Designing a minibinder against a putative NrdI-like protein

A phenylalanine on a loop of the target, a putative NrdI-like protein, meets side chains from both the second and third helices of a 71-residue minibinder. A leucine and an arginine lie beside it, and the site continues across a helix and a strand to a loop with accessible backbone. All structures and binding outcomes here are computed predictions, not assay measurements.

Target sequence: MKIVYASRQGKTKELVQALGFDQTLQIESGQEVVNEPFVLFTYSDKVGETPDLVSQFLERNHQNLQAVVATGSLERHRETFCFGGQKVALKYGVPLLATINGRGSKTDEAKILEALAQLG

Starting binder sequence: DEEFERRIRERFEAALRDPEQAARVRRRYEEFFEQYAAEAPGLSDEELKGVALSQAFFYLAQDIMLELKRQ

In silico complex, binder last:
């Protein structure tokens, strides 16, 4: 499964790296093109917003989006925790596999891997 | 599409009145509260309740969305 991710302060990148995926793409411009099924890992920007780069990327690529993993900060943005990724999942009608605080825990990693395996 | 979103909202509201679905929401809420209390011990109980409830409600909406997509 291809993993596409956005990361601002490196925590989402660390989570993706810890999961050990063979095929990953970091969104850097929002103009990248992915022509195969993928799962999106994204943080929330500002006050619970989907990052602009993620929104731009999905305008062209949402047909291949299979699921979302959302990251957020309980300490900094508890009232809008993981809303950026939640909004993506609702907008495109795909499952939100997990909502993760910061870099995530080993328990979070195991749950994500189990959820990815069930996508088929 | 606006009709799909309307159907989700209607089922969400109905689910909150259904004892079985309300119990599922409560169980998810309690699990999220416990998890978040451990991960962010600096948050007050009121803050933890707010985020745990928000997450439980989101997953109810997602369950409904996915169920409707199968139809």

Each candidate alters the baseline, the best binder so far, and every change is to a binder residue.

K69, on the binder's third helix, lies against target G93 and hydrogen bonds to its backbone. Does K69R favour binding or disfavour it? Neither, the prediction suggests, and the baseline stays. Arginine keeps the G93 contact without the hydrogen bond, so that bond may contribute little.

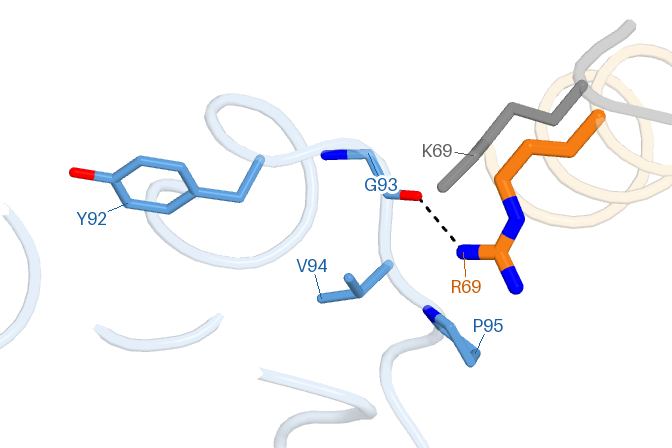
K69R is shown with the old side chain in gray, the new one in orange, and target Y92, G93, V94 and P95 in blue. Throughout, dashed lines are the polar contacts of just the one model drawn; the text follows the consensus of the predictions, so the two can differ.

Does L66W, which replaces a third-helix leucine resting on target P95, strengthen binding? No, predicted binding gets far weaker. The binder can no longer be placed reliably, perhaps because the broad indole ring does not fit beside the proline.

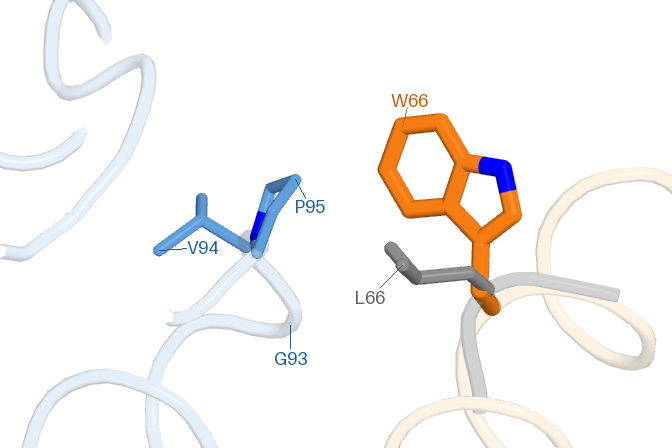
L66W is shown with target G93, V94 and P95.

Y36, on the binder's second helix, sits against target L74 and F81. Could Y36T give a tighter hold? No, the computed hold is much looser, with no dependable bound arrangement. Threonine is probably too short to cover this hydrophobic patch.

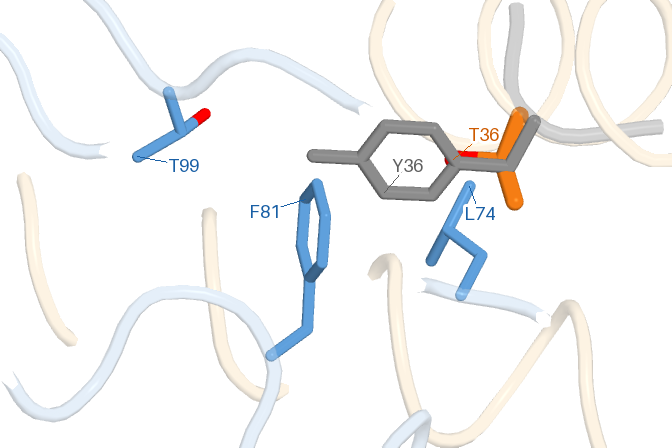
Y36T is shown with target L74, F81 and T99.

Binder E39, also on the second helix, puts its negative charge near that of target D108. What does E39D do to the strength of the complex? Nothing notable in the prediction, so it is not kept. Aspartate touches target N101 and remains near D108. Binder Y36 gains a hydrogen bond to target T99 while binder Q55 loses its packing against target F81, shifts that may offset each other.

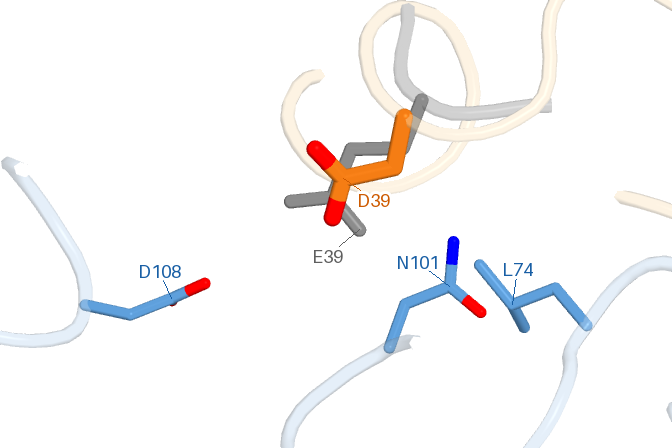
E39D is shown with target L74, N101 and D108.

True or false: K69S, which shortens the side chain reaching target G93, binds less tightly than the baseline? True, it is predicted to bind less tightly. Serine makes no lasting contact, and binder L43 also slips off target L74. Since arginine is tolerated without the hydrogen bond, the likelier loss is the length needed to reach G93.

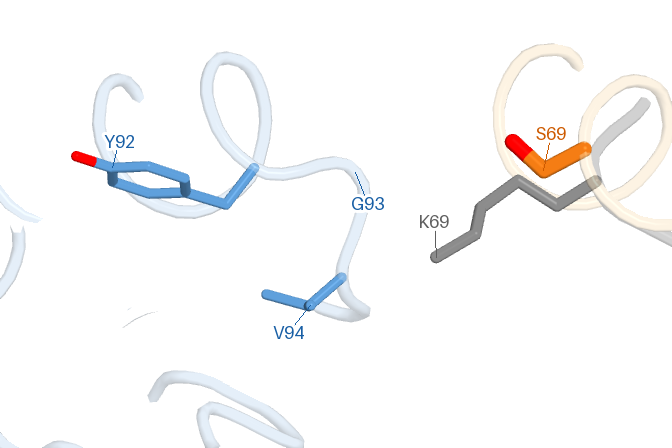
K69S is shown with target Y92, G93 and V94.

V51, on the binder's third helix, nestles among target L74, R78 and F81. How does V51E stack up against the baseline? Far behind it on predicted binding, and no convincing complex emerges. Glutamate could in principle pair with the arginine, but burying a charge beside leucine and phenylalanine probably costs more than that would return.

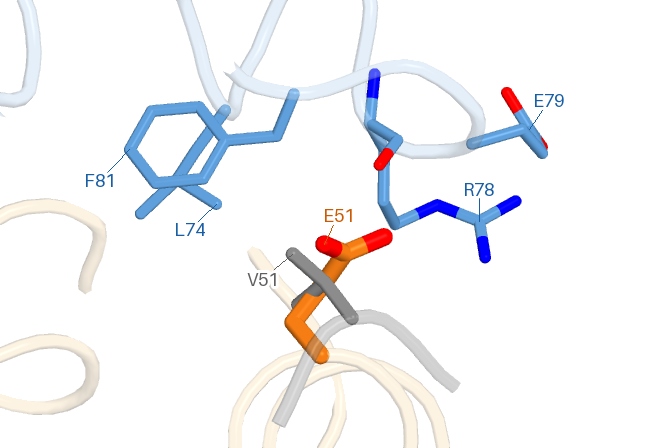
V51E is shown with target L74, R78, E79 and F81.

Does Y36L, which removes the aromatic ring lying on target L74 and F81, favour binding or disfavour it? Neither, as modelled, and tyrosine stays. Leucine reaches the same residues, though binder Q55 loses its hydrogen bond to target Q86. Set beside the threonine result, this suggests that hydrophobic reach matters more here than aromaticity.

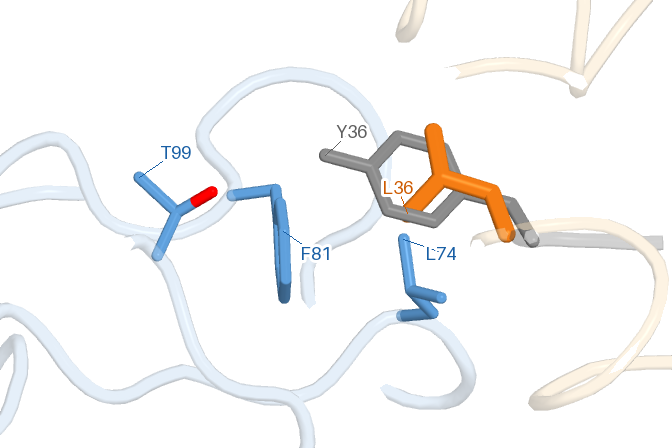
Y36L is shown with target L74, F81 and T99.

M65, on the binder's third helix, contacts target L90 and G93. Does M65W strengthen binding? No, binding is expected to weaken. Tryptophan keeps those contacts and binder L66 picks up target V94, but binder L43 loses target L74. The larger ring may tilt the binder enough to disturb the other end of the interface.

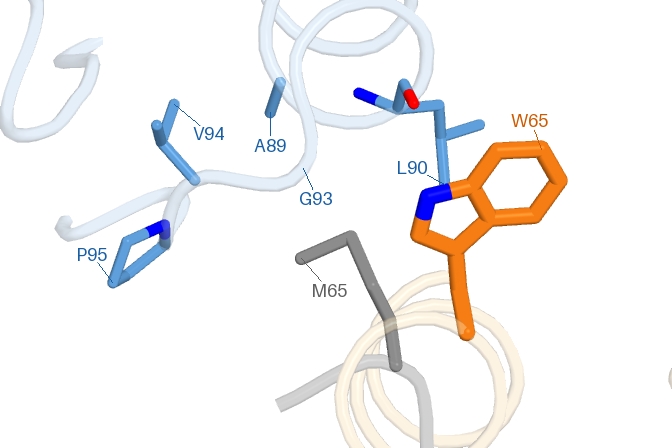
M65W is shown with target A89, L90, G93, V94 and P95.

Q35, on the binder's second helix, only grazes target D108. Could Q35Y give a tighter hold? No, the predicted hold is looser, and the binder's placement becomes uncertain. The faint original contact does not explain why.

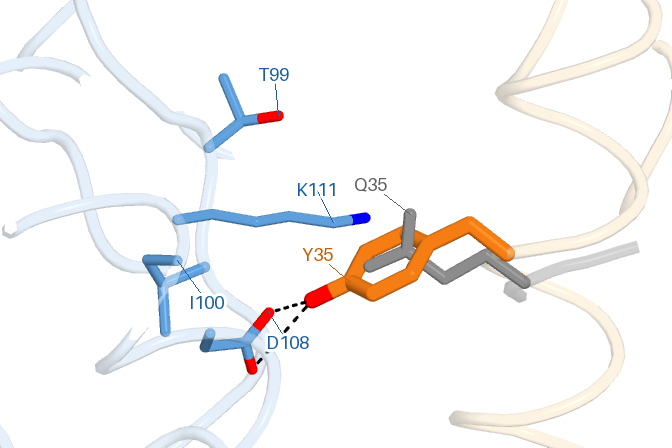
Q35Y is shown with target T99, I100, D108 and K111.

Binder loop residue L43 leans on target L74 and R78, which binder V51 also touches along with target F81. What does L43Q+V51M do to the strength of the complex? It weakens the modelled complex greatly, leaving no trustworthy picture of the contacts. Glutamine may remove hydrophobic cover, or methionine may crowd a snug space, but their effects cannot be separated.

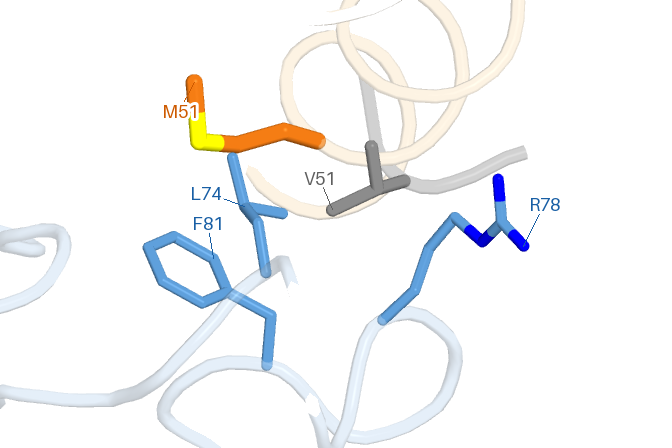
V51M is shown with target L74, R78 and F81.

Binder A40, in the same loop, touches target L74, while binder M65 meets target L90 and G93. True or false: A40S+M65F binds less tightly than the baseline? True, and by a wide predicted margin, with no settled binding geometry. Trouble with a ring at position 65 would echo the tryptophan result, but a polar serine against L74 could equally be responsible.

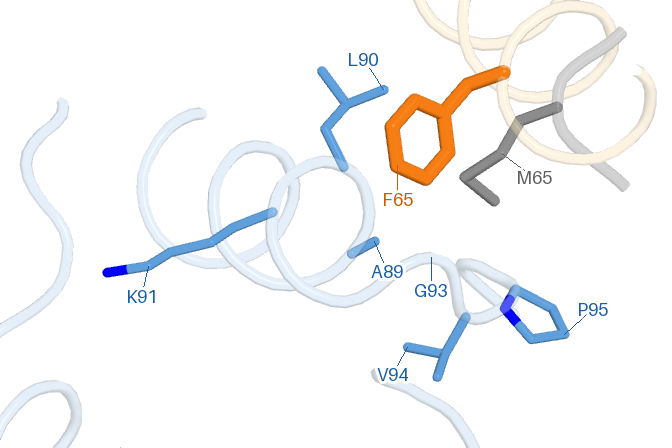
M65F is shown with target A89, L90, G93 and their neighbours.

How does E39H, which removes the negative charge near target D108, compare with the baseline? It falls behind on computed binding, and the binder finds no clear position on the target. Relieving a like-charge pairing might seem helpful, so the original contacts do not account for this.

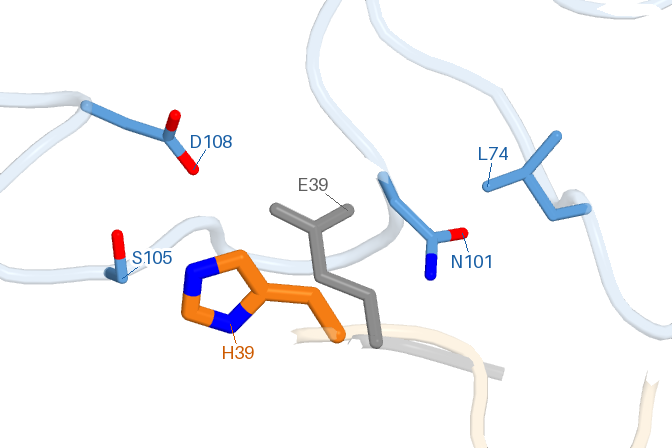
E39H is shown with target L74, N101, S105 and D108.

Q62, on the binder's third helix, rests on target P95 and L96 and hydrogen bonds to the L96 backbone. Does Q62N favour binding or disfavour it? It strongly favours predicted binding, and this candidate becomes the baseline. Asparagine hydrogen bonds to the backbone of both target V94 and L96 while still touching P95. Binder Y59 joins in too, settling against L96 and hydrogen bonding to the backbone and side chain of target T99. An amide one carbon shorter seems to match the exposed backbone better, and may let the helix sit close enough for Y59 to engage.

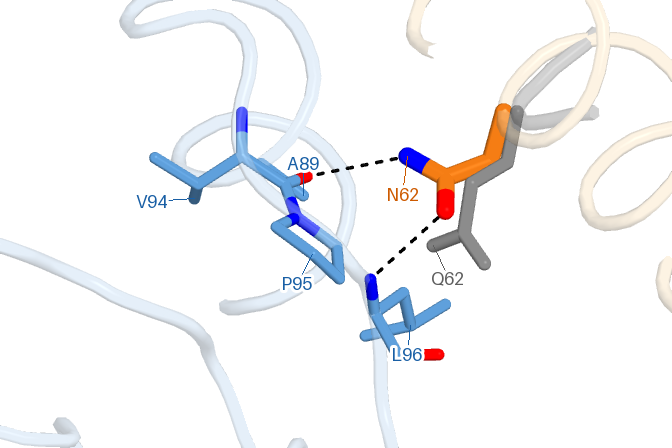
Q62N is shown with target A89, V94, P95 and L96.

With N62 in place, does Y36F, which takes the hydroxyl off the ring touching target L74 and F81, strengthen binding? No, modelled binding gets weaker. Phenylalanine touches the same residues, so the contacts leave this unexplained. The hydroxyl may help in this setting, although leucine does without one on the earlier baseline.

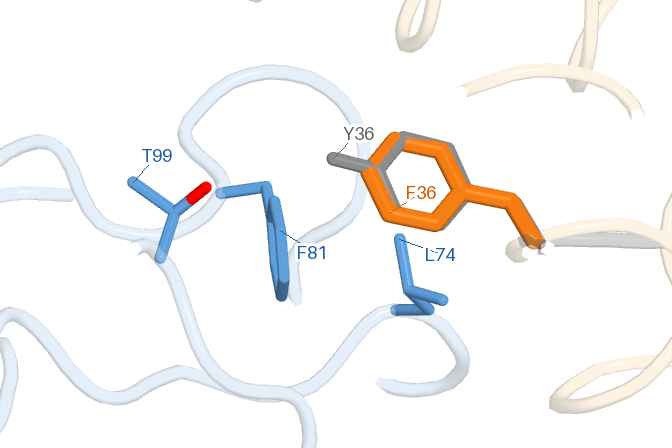
Y36F is shown with target L74, F81 and T99.

Could E39Q, which swaps the acid near target D108 for a neutral amide, give a tighter hold? No, a looser hold is predicted. Glutamine only brushes target L74, N101 and D108. With aspartate tolerated and both histidine and glutamine behind, the position appears to prefer an acid, for reasons its immediate contacts do not reveal.

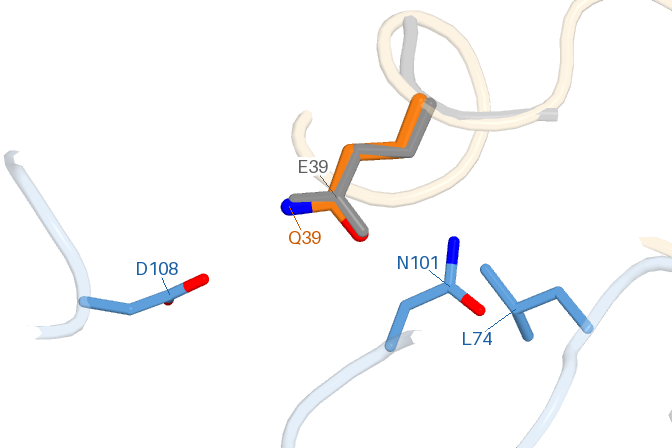
E39Q is shown with target L74, N101 and D108.

On the binder's third helix, S54 scarcely reaches target F83 and A61 has no consistent partner. What does S54I+A61V do to the strength of the complex? It strengthens it in the prediction, and both changes join Q62N in the baseline. Isoleucine presses against F83, while valine just skims target L90. Binder N62 gains packing against target L96, and binder M65 gives up a contact with target V94. Hydrophobic cover for F83 is a plausible reason for the gain, but neither change is tested alone.

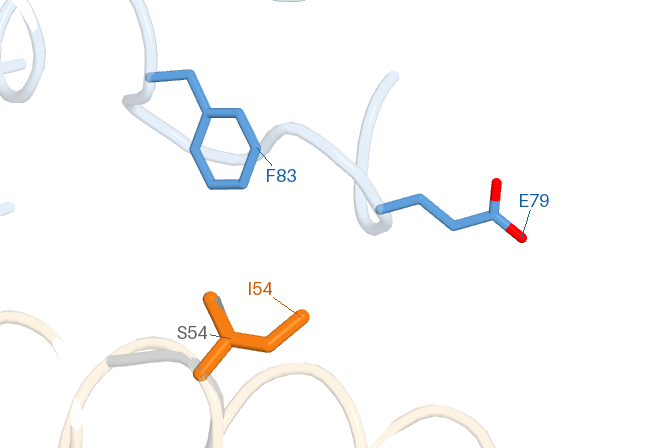
S54I is shown with target E79 and F83.

True or false: K69L, which replaces the lysine that touches and hydrogen bonds to target G93, binds less tightly than the baseline? False; computed binding is roughly equal, and lysine stays. Leucine still lies against G93, with neither charge nor hydrogen bond. Together with arginine and serine, it points to reach as the main requirement.

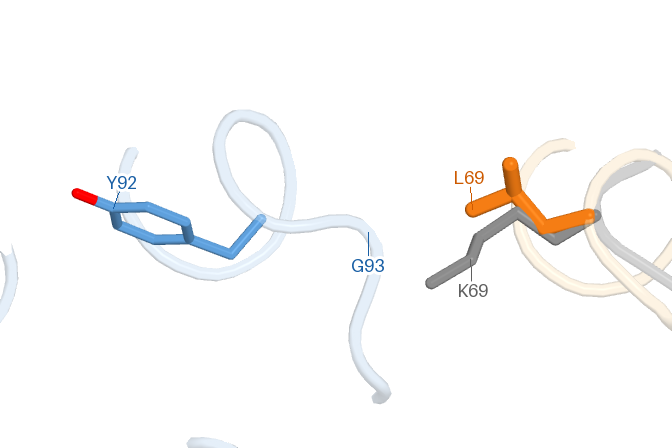
K69L is shown with target Y92 and G93.

How does M65L, at the contact with target L90 and G93, stack up against the baseline? Roughly level on predicted binding, so methionine remains. Leucine preserves both contacts. Both candidates with a ring here fare worse, which suggests that a medium-sized aliphatic side chain suits the spot.

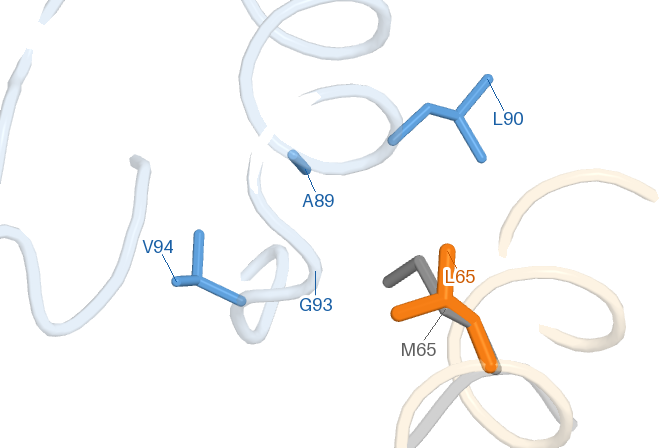
M65L is shown with target A89, L90, G93 and V94.

The best design overall is Q62N+S54I+A61V. It is predicted to bind far better than the start, and its interface is modelled with confidence.

Final binder sequence: DEEFERRIRERFEAALRDPEQAARVRRRYEEFFEQYAAEAPGLSDEELKGVALIQAFFYLVNDIMLELKRQ

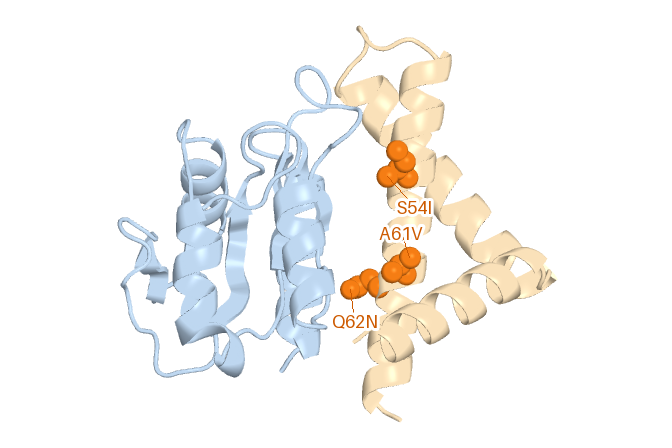
The final complex is shown with the target in pale blue, the binder in pale orange, and the side chains changed by Q62N+S54I+A61V as orange spheres.

What does this target want from a binder? The predictions favour a helix that combines hydrogen bonds to the target backbone with hydrophobic packing. The clearest gain is asparagine at binder position 62, bonded to target V94 and L96, with binder Y59 engaging target T99. Isoleucine at 54, against target F83, is favoured as a pair with valine at 61. Binder Q55 and F58, and the salt bridge from binder E47 to target R78, also belong to the interface, though no candidate tests them.

Around target L74, R78 and F81, the predictions favour keeping binder A40, L43 and V51 nonpolar and as they are, with tyrosine at 36, where leucine is tolerated in the starting design but phenylalanine loses ground alongside N62. At the other end, they favour methionine or leucine at binder position 65, leucine at 66, and a side chain at 69 long enough to reach target G93. They argue against threonine at 36, serine at 69, an acid at 51, and large rings at 35, 65 or 66. They also favour leaving an acid at binder position 39, despite the like charge of target D108 nearby.